The site on this Hpt domain-containing protein from Eubacteriales poses a problem of mixed chemistry. Its helices display many glutamates, interspersed with basic residues and small nonpolar patches, so a side chain reaching for one kind of partner often lands beside another. The binder here is a nanobody, and both chains are numbered sequentially, without an antibody numbering scheme. All structures and effects come from computation, and none was measured experimentally.

Target sequence: MDQDVFLQQLAKAGVNTEQAIGRFMGNTALFLRFMQRLPEALRFAEIRKALGEQDDENFYMLVHTLKGTAANLAAEELAECAQAILVEYRTSGFKHMHKLDSLLRETELESERLSKVLRNLDGVAENG

Starting nanobody: EVQLVESGGGLVQAGGSLRLSCVASGITSRRPIMAWYRQPPGNERDWVATILRRGTVNADSVKGRFTVSRDNAKNTLYLQMNSLEPEDTATYYCWDQRNEIWGQGTLVTVSS

Predicted structure:
């Protein structure tokens, strides 16, 4: 796949590709390798478990890590979704479980949109 | 700089409807997460509804009666309020999550 086309697809999926490549000193290949591993780093199953158990310590830490990971790769829309969860948790804890569930679902959908783009690149890499 | 201006408040009879608007300027996010809150007289500010990128979520107290929506071309957030009750009397505020900025509010009074 042409790198420019792939970068355009990432931008459509909510990634600030110019900022991300700048952070990687112009090394687009290195940025893309980190992007390919992003879905594994998000740990949604553990976040869902922590939400269901109302686990104060792990829930905050996992979502905060998700936000930081997304922000480091300039996945700005994904990071904003995670931030919304953190703001709600900071303000109300687990008081509004339906709101937290909806915010987490929005974050999962954003991640799924990004993951669809990454599977095209991953398929190319896996042929090696 | 982000600014939020609410409008559309007023006096309405119980059972009636009202639509609030929040015009936003200076927002740089493509689909910002925004919300409506309300402050009843003498009470704390309560969450009402939030608009996400792909959906909305409402507080239980207004579920089924209030609908939040957005017109991105006009940078405007709406709150459609139906089946209004006197308990809905409050100053309604628009809120932008990214910048954590509030509008000035618009008063809704629901008479019995």
């Amino acid at each position: 796949m042409d790198q420019d086309v792939f970068l355009q697809q990432l931008a459509k999926a909510g990634v600030n590709t110019e900022q991300a490549i700048g952070r990687f000193m112009g090394n687009t290949a290195l940025f893309l390798r980190f992007m390919q591993r992003l879905p594994e780093a998000l740990r949604f199953a553990e976040i869902r478990k922590a939400l269901g158990e109302q686990d104060d310590e792990n829930f905050y830490m996992l979502v905060h890590t998700l936000k930081g990971t997304a922000a480091n790769l300039a996945a700005e829309e994904l990071a904003e979704c995670a931030q919304a969860i953190l703001v709600e948790y900071r303000t109300s804890g687990f008081k509004h479980m339906h709101k937290l569930d909806s915010l987490l679902r929005e974050t999962e959908l954003e991640s799924e949109r990004l993951s669809k783009v990454l599977r095209n690149l991953d398929g190319v890499a896996e042929n090696g | 700089e982000v600014q939020l201006v609410e409008s559309g408040g007023g006096l309405v009879q119980a059972g009636g409807s009202l639509r609030l608007s929040c015009v936003a300027s200076g927002i740089t996010s493509r689909r910002p997460i925004m919300a409506w809150y309300r402050q009843p007289p003498g009470n704390e500010r309560d969450w009402v509804a939030t608009i996400l990128r792909r959906g909305t979520v409402n507080a239980d107290s207004v579920k089924g009666r209030f609908t939040v929506s957005r017109d991105n071309a006009k940078n405007t957030l709406y709150l459609q309020m139906n089946s209004l009750e006197p308990e809905d009397t409050a100053t309604y505020y628009c809120w932008d999550q990214r910048n954590e900025i509030w509008g000035q509010g618009t008063l809704v009074t629901v008479s019995s």

Each mutant is built on the incumbent, the best design so far, and compared with it. Mutations are always in the nanobody, and the residues they contact belong to the target.

## Mutant 1: positions 30 and 100

Arg30→Tyr/Glu100→Tyr removes salt bridges from CDR1 to target Glu77 and from CDR3 to target Arg90. Predicted binding is much stronger, and this mutant becomes the incumbent. Tyr30 finds no lasting partner, while Tyr100 hydrogen-bonds to Gln83 and lies against Val87. The gain may reflect this new fit, relief of repulsion between Arg30 and target Arg113, or both.

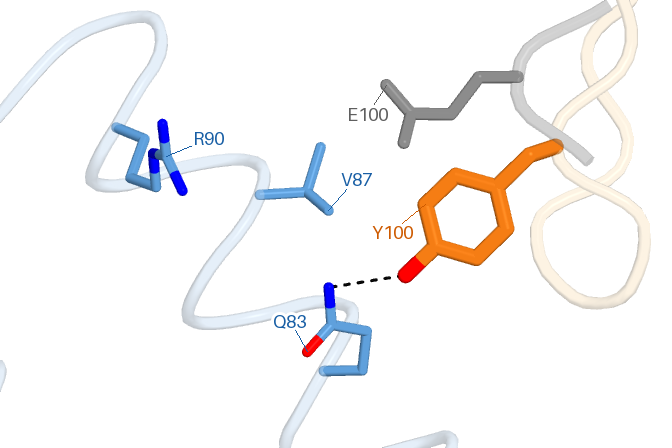
Glu100→Tyr near target Gln83, Val87 and Arg90, with the old side chain gray, the new one orange and target residues blue. Only one of the repeated predictions is pictured each time, with dashes for its possible hydrogen bonds; the discussion ignores those that don't recur across predictions.

## Mutant 2: positions 50 and 98

Thr50→Gly/Arg98→His changes a CDR2 residue that grazes target Lys99 and a CDR3 arginine paired with Glu80. The pair is computed to be strongly unfavorable, and the complex cannot be placed reliably. Histidine, shorter and mostly neutral, is probably a poor substitute in the salt bridge, though glycine may also loosen CDR2.

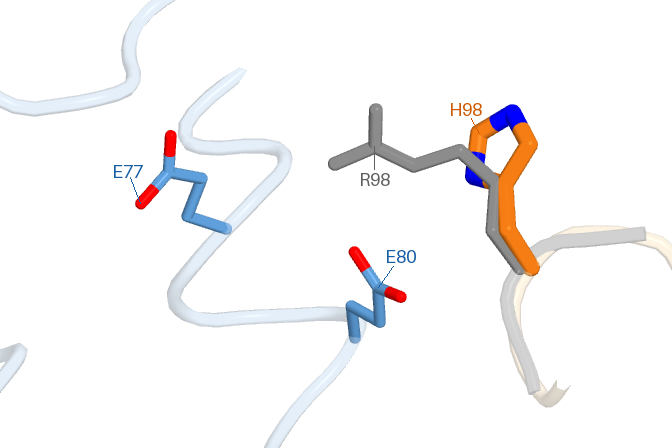
Arg98→His, overlaid on the incumbent's pose, beside target Glu77 and Glu80.

## Mutant 3: positions 50 and 53

Thr50→Ala/Arg53→Trp trims the same threonine and replaces a CDR2 arginine that pairs with target Glu77 and bonds through its backbone to Glu106. The modelled interaction gets far weaker, with no dependable binding geometry. A bulky, neutral indole plausibly suits this acidic patch poorly, but the alanine's share is unknown.

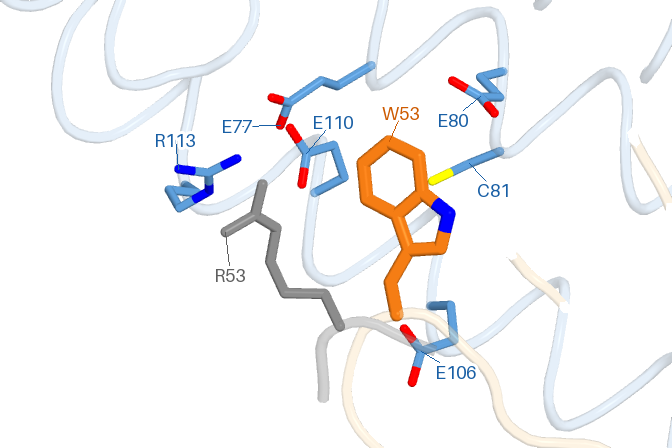
Arg53→Trp among target Glu77, Glu80, Cys81, Glu106, Glu110 and Arg113.

## Mutant 4: positions 54 and 57

Arg54→Pro/Val57→Ile alters CDR2. Arg54 forms salt bridges with target Glu106 and Glu110, touches Leu109 and makes a backbone hydrogen bond to Glu106; Val57 rests against His98 and Ser102. This mutant is predicted to bind much more weakly, and its placement is uncertain. Proline lacks an amide hydrogen and restricts the loop, so it may disrupt that backbone bond.

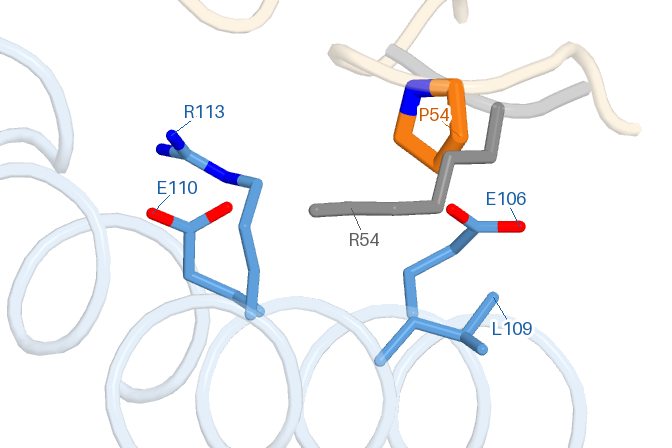
Arg54→Pro beside target Glu106, Leu109, Glu110 and Arg113.

## Mutant 5: positions 98 and 100

Arg98→His/Tyr100→Asn replaces the CDR3 residues that engage target Glu80, Gln83 and Val87. The change is predicted to impair binding severely. His98 makes a hydrogen bond to Glu80 in place of the salt bridge, and Asn100, apparently too short, holds no regular contact. Both losses probably matter.

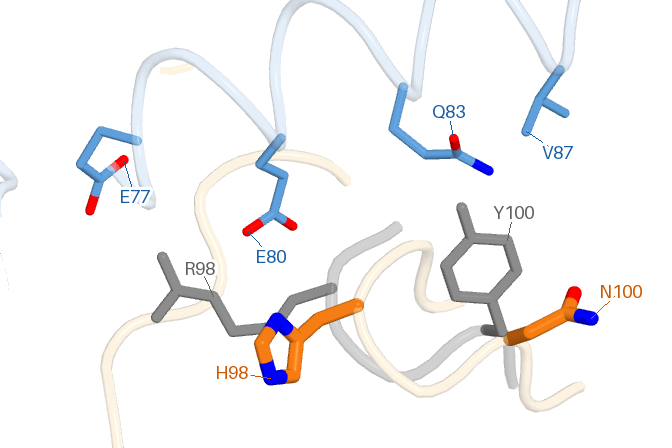
Arg98→His/Tyr100→Asn with target Glu77, Glu80, Gln83 and Val87.

## Mutant 6: positions 30, 53, 57 and 100

Tyr30→Phe/Arg53→Tyr/Val57→Gln/Tyr100→Lys spans all three loops. Tyr30 has no regular partner, but the others contact target Glu77, Ser102 and Gln83, respectively. Predicted binding is far weaker, and no trustworthy pose emerges. Losing Arg53's charge is again a suspect, although the mutations cannot be separated.

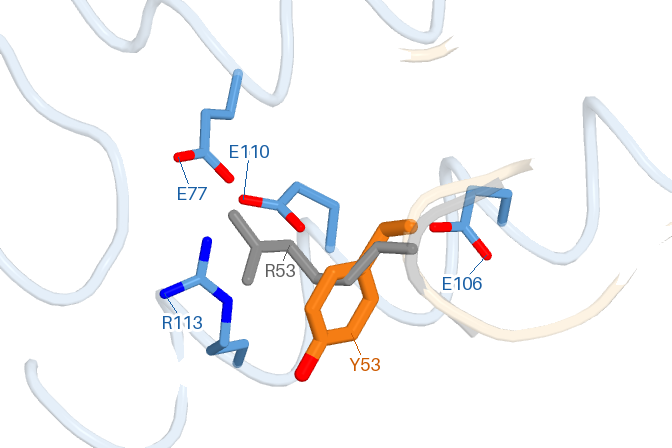
Arg53→Tyr, overlaid on the incumbent's pose, near target Glu77, Glu106, Glu110 and Arg113.

## Mutant 7: positions 52 and 54

Leu52→Met/Arg54→Phe changes a CDR2 leucine touching target Glu106 and the arginine that pairs with Glu106 and Glu110. The modelled interaction gets stronger, giving a new incumbent. Met52 extends across Ser102, Leu103 and Glu106, perhaps because an unbranched chain follows the helix more closely. Phe54 keeps the backbone bond and covers Glu106, Leu109 and Glu110, without placing a positive charge near Arg113.

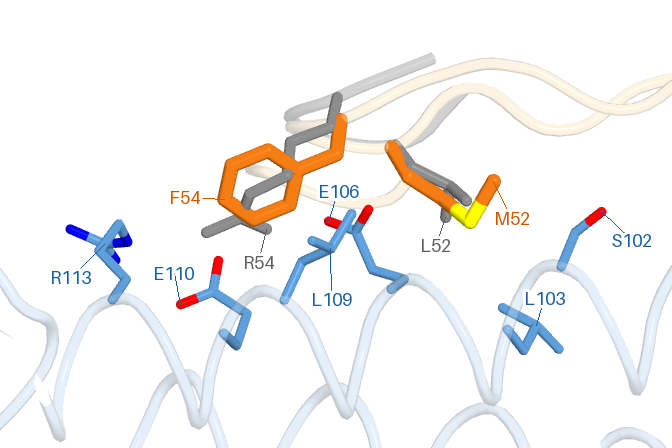
Leu52→Met/Arg54→Phe against target Ser102, Leu103, Glu106, Leu109, Glu110 and Arg113.

## Mutant 8: positions 31, 58, 97 and 100

In Arg31→Ser/Asn58→Tyr/Gln97→Asn/Tyr100→Gln, the first two residues have no persistent contacts, while Gln97 touches target Ala84 and Tyr100 hydrogen-bonds to Gln83. The set is computed to be favorable and is carried forward. Asn97 stays against Ala84 and adds a hydrogen bond to the Glu80 backbone, Gln100 preserves the Gln83 bond, and Ser31 and Tyr58 remain unengaged. The shorter amide at 97 is a plausible, unproven source of the gain.

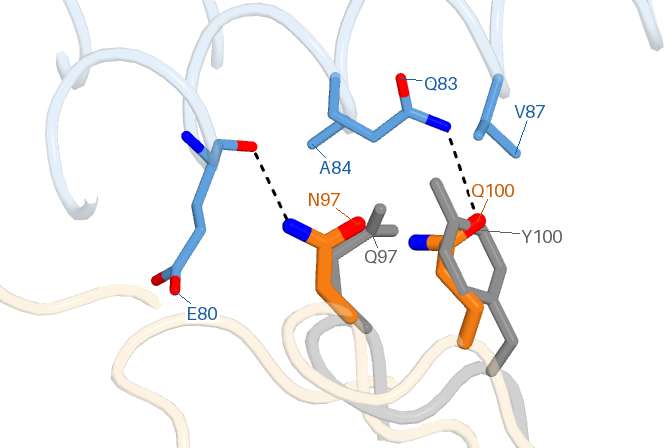
Gln97→Asn/Tyr100→Gln beside target Glu80, Gln83, Ala84 and Val87.

## Mutant 9: positions 52, 54, 57 and 100

Met52→Leu/Phe54→Ser/Val57→Leu/Gln100→Phe alters the CDR2 surface covering target His98 through Glu110, along with the partner of Gln83. Predicted binding weakens greatly. Leu52 loses Ser102 and Leu103, Ser54 bonds to Glu106 but leaves Leu109 uncovered, Leu57 loses His98, and Phe100 cannot hydrogen-bond to Gln83. These losses seem to outweigh a new salt bridge from nanobody Asp46 to target Lys95.

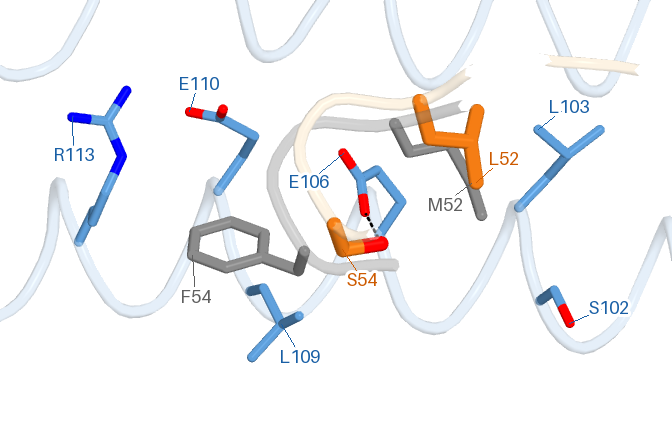
Met52→Leu/Phe54→Ser near target Ser102, Leu103, Glu106, Leu109 and Glu110.

## Mutant 10: positions 54 and 98

Phe54→Tyr/Arg98→Lys modifies the ring over target Leu109 and the arginine that now bridges Glu77 and Glu80. Predicted binding is essentially unchanged, so the incumbent stays. Tyr54 gains a hydrogen bond to Arg113, while Lys98 touches Glu80 without the salt bridges. The effects may cancel, or both may be small.

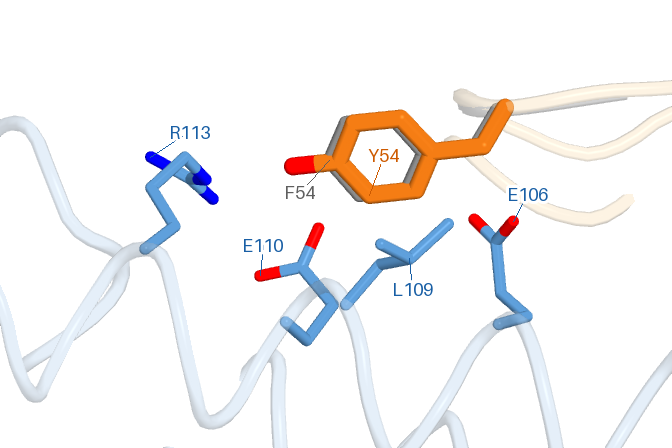
Phe54→Tyr with target Glu106, Leu109, Glu110 and Arg113.

## Mutant 11: positions 32 and 97

Pro32→Ala/Asn97→Tyr replaces a CDR1 proline that brushes target Glu77 and Glu80, and the asparagine bonded to the Glu80 backbone. The result is computed to be highly unfavorable. Ala32 bonds to Glu80 through its backbone, and Tyr97 reaches Val87 and Lys99 but gives up the asparagine's bond. Nanobody Trp47, Val57 and Arg98 all lose contacts, suggesting that the larger ring or freer loop shifts the fit.

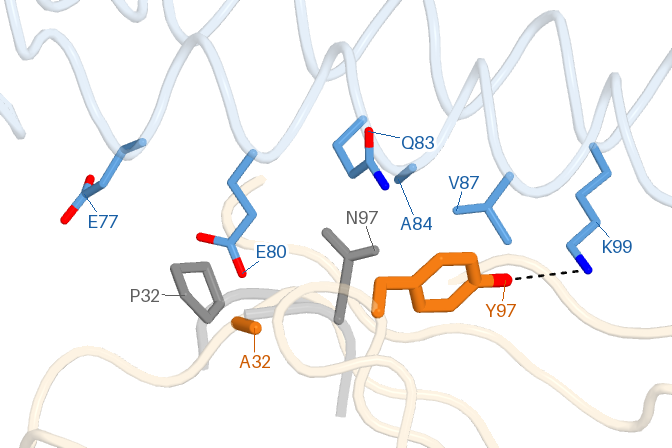
Pro32→Ala/Asn97→Tyr among target Glu77, Glu80, Ala84, Val87 and Lys99.

## Mutant 12: positions 32, 52, 97 and 100

Pro32→Arg/Met52→Glu/Asn97→Ala/Gln100→Glu changes the same proline, the methionine over target Leu103, and the amides bonded to Glu80 and Gln83. This mutant is predicted to bind far more weakly. Arg32 and Glu100 gain salt bridges to Glu77 and Lys67, but both amide bonds disappear and Glu52 sits beside the like-charged Glu106. That repulsion may explain why Phe54 and Val57 also lose contacts.

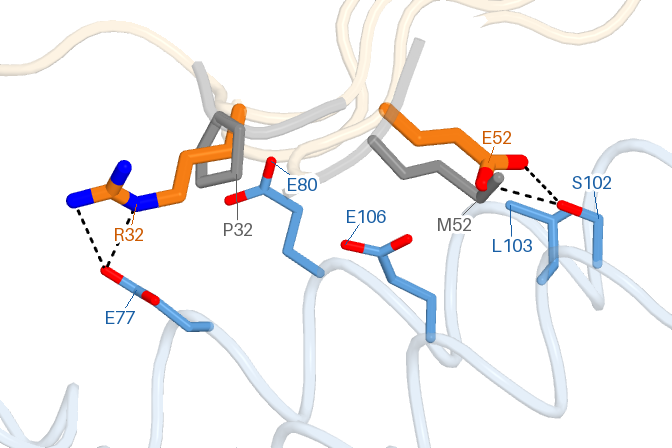
Pro32→Arg/Met52→Glu near target Glu77, Glu80, Ser102, Leu103 and Glu106.

## Mutant 13: positions 50 and 54

Thr50→Ile/Phe54→Trp enlarges the residues at the edge of target Lys99 and over Leu109. The modelled interaction gets weaker. Ile50 now presses against Lys99 and Trp54 reaches Arg113, but nanobody Val57 and Arg53 lose their close contacts with those same residues. The added bulk seems to displace neighbors.

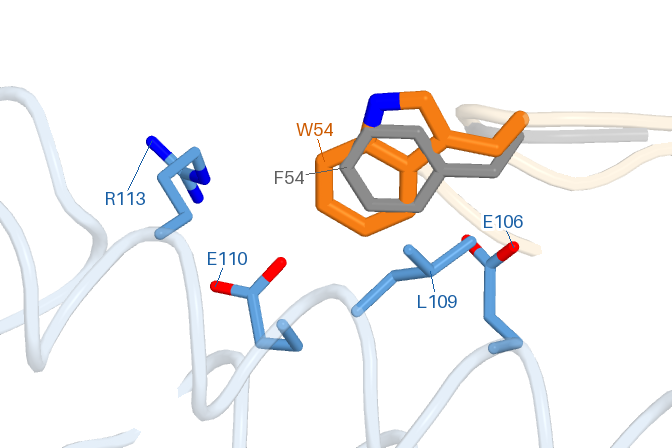
Phe54→Trp over target Glu106, Leu109, Glu110 and Arg113.

## Mutant 14: positions 32 and 33

Pro32→Lys/Ile33→Trp changes the proline skirting target Glu77 and Glu80 and the adjacent isoleucine, which nestles against Cys81 and Ala84. The pair is predicted to impair binding greatly. Lys32 forms no salt bridge, Trp33 trades Ala84 for Glu80, and nanobody Arg98 loses Glu77. Tryptophan may be too large for this small patch.

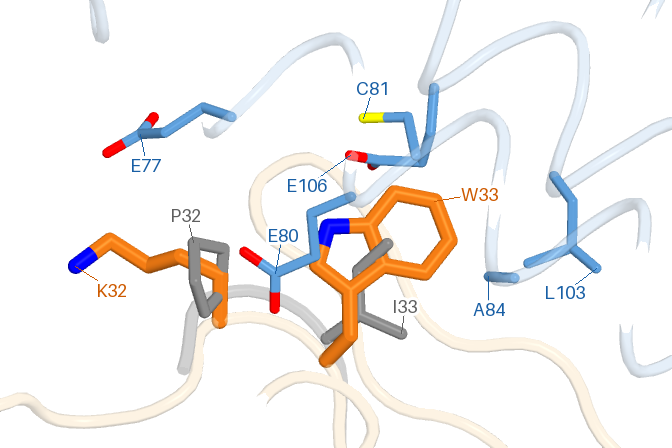
Pro32→Lys/Ile33→Trp beside target Glu77, Glu80, Cys81 and Ala84.

## Mutant 15: positions 50 and 55

Thr50→Gly/Gly55→Leu alters CDR2 residues that lightly contact target Lys99 and Glu106. Predicted binding is much weaker. The nanobody adopts a different pose, with Leu55 against target Arg37 and Ala41 and Gly50 near Phe34. The original loop shape may need glycine at 55 or threonine at 50, but the contacts do not settle this.

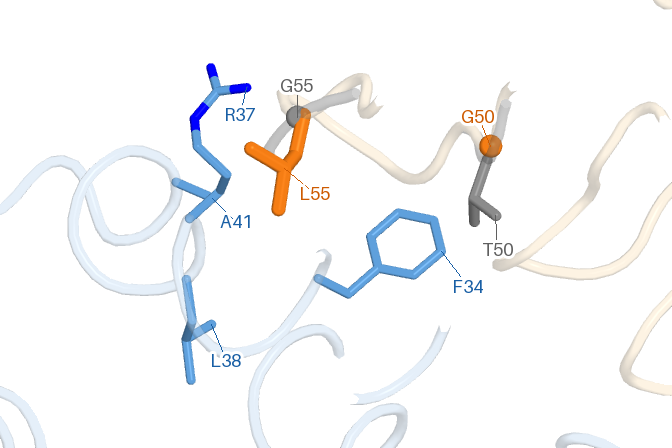
Thr50→Gly/Gly55→Leu near target Phe34, Arg37, Leu38 and Ala41, with the old binder overlaid on the new pose.

## Mutant 16: positions 52, 57, 97 and 98

Met52→Lys/Val57→Phe/Asn97→His/Arg98→Thr replaces the CDR2 residues flanking target Ser102 and the CDR3 residues holding Glu80. The combination is computed to be very unfavorable and yields no credible docked arrangement. Disturbing both regions together is probably too much, and no single mutation can be blamed.

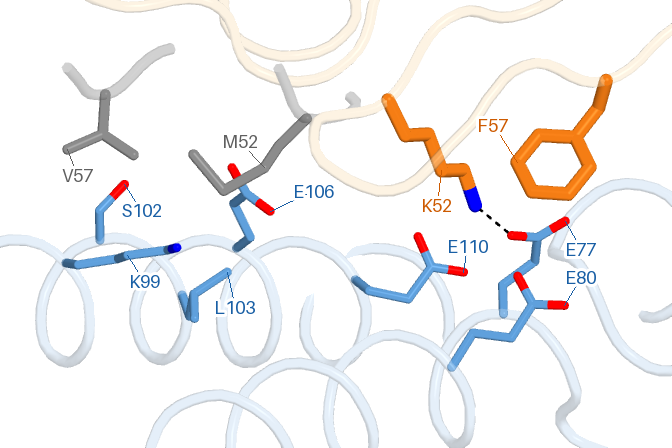
Met52→Lys/Val57→Phe with target Lys99, Ser102, Leu103 and Glu106.

## Mutant 17: positions 54 and 58

Phe54→Arg/Tyr58→His restores the original residue over target Leu109 and changes a tyrosine with no regular partner. The modelled interaction stays about the same, and the incumbent is retained. Arg54 touches Leu109 and regains salt bridges to Glu106 and Glu110, but lacks the backbone bond and lies near Arg113; His58 remains unengaged. This near tie hints that Met52 supplied much of the gain in mutant 7.

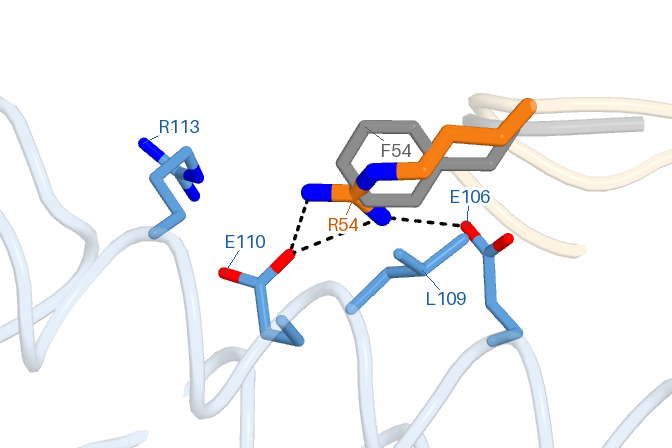
Phe54→Arg among target Glu106, Leu109, Glu110 and Arg113.

## Mutant 18: positions 32 and 54

Pro32→Tyr/Phe54→Ser enlarges the residue bordering target Glu77 and shrinks the one covering Leu109. The mutant is predicted to bind more weakly. Tyr32 makes extensive contacts, including hydrogen bonds to Glu110 and the Glu77 backbone, but nanobody Arg98 loses its bridge to Glu77. Ser54 again bonds to Glu106 and leaves Leu109 uncovered, a likely part of the cost.

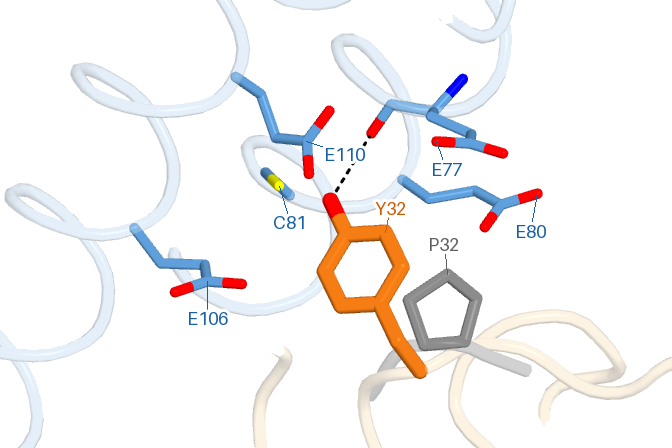
Pro32→Tyr with target Glu77, Glu80, Cys81, Glu106 and Glu110.

## What this target wants

The best design is mutant 8, which also carries the mutations of mutants 1 and 7, with position 100 changed again to glutamine. It is predicted to bind much more tightly than the starting nanobody, with a confidently modelled interface.

Final nanobody: EVQLVESGGGLVQAGGSLRLSCVASGITSYSPIMAWYRQPPGNERDWVATIMRFGTVYADSVKGRFTVSRDNAKNTLYLQMNSLEPEDTATYYCWDNRNQIWGQGTLVTVSS

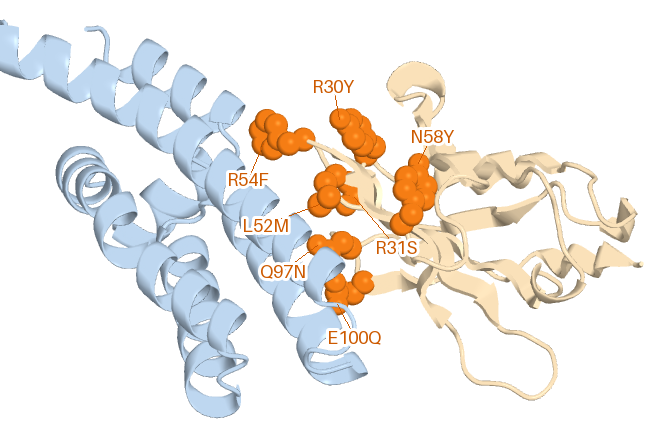
The whole final complex, with the target pale blue, the nanobody pale orange and side chains that differ from the start as orange spheres.

Because mutations always came in groups, preferences at single positions are inferences. The predictions favor positive charge at nanobody positions 53 and 98, facing target Glu77, Glu80 and Glu110: arginine at both, with lysine apparently tolerated at 98. Along CDR2 they favor methionine at 52 over Leu103, valine at 57 against His98, Lys99 and Ser102, and a residue at 54 long enough to cover Leu109, such as phenylalanine, tyrosine or arginine.

In CDR3, they favor neutral hydrogen-bonding side chains: asparagine at 97 for the Glu80 backbone, and glutamine or tyrosine at 100 for Gln83. Nanobody Ile33 covers target Cys81 and Ala84, while framework Tyr37 and Trp47, never varied, engage Lys99.

The predictions argue against charge at 52, aromatics at 53, proline, serine or tryptophan at 54, and added bulk at 33, 57 or 97. Pro32, Thr50 and Gly55 are best kept despite their slight contacts, since every mutant that changed them has weaker predicted binding. On this surface, a new contact appears to help little if it costs the neighboring residues theirs.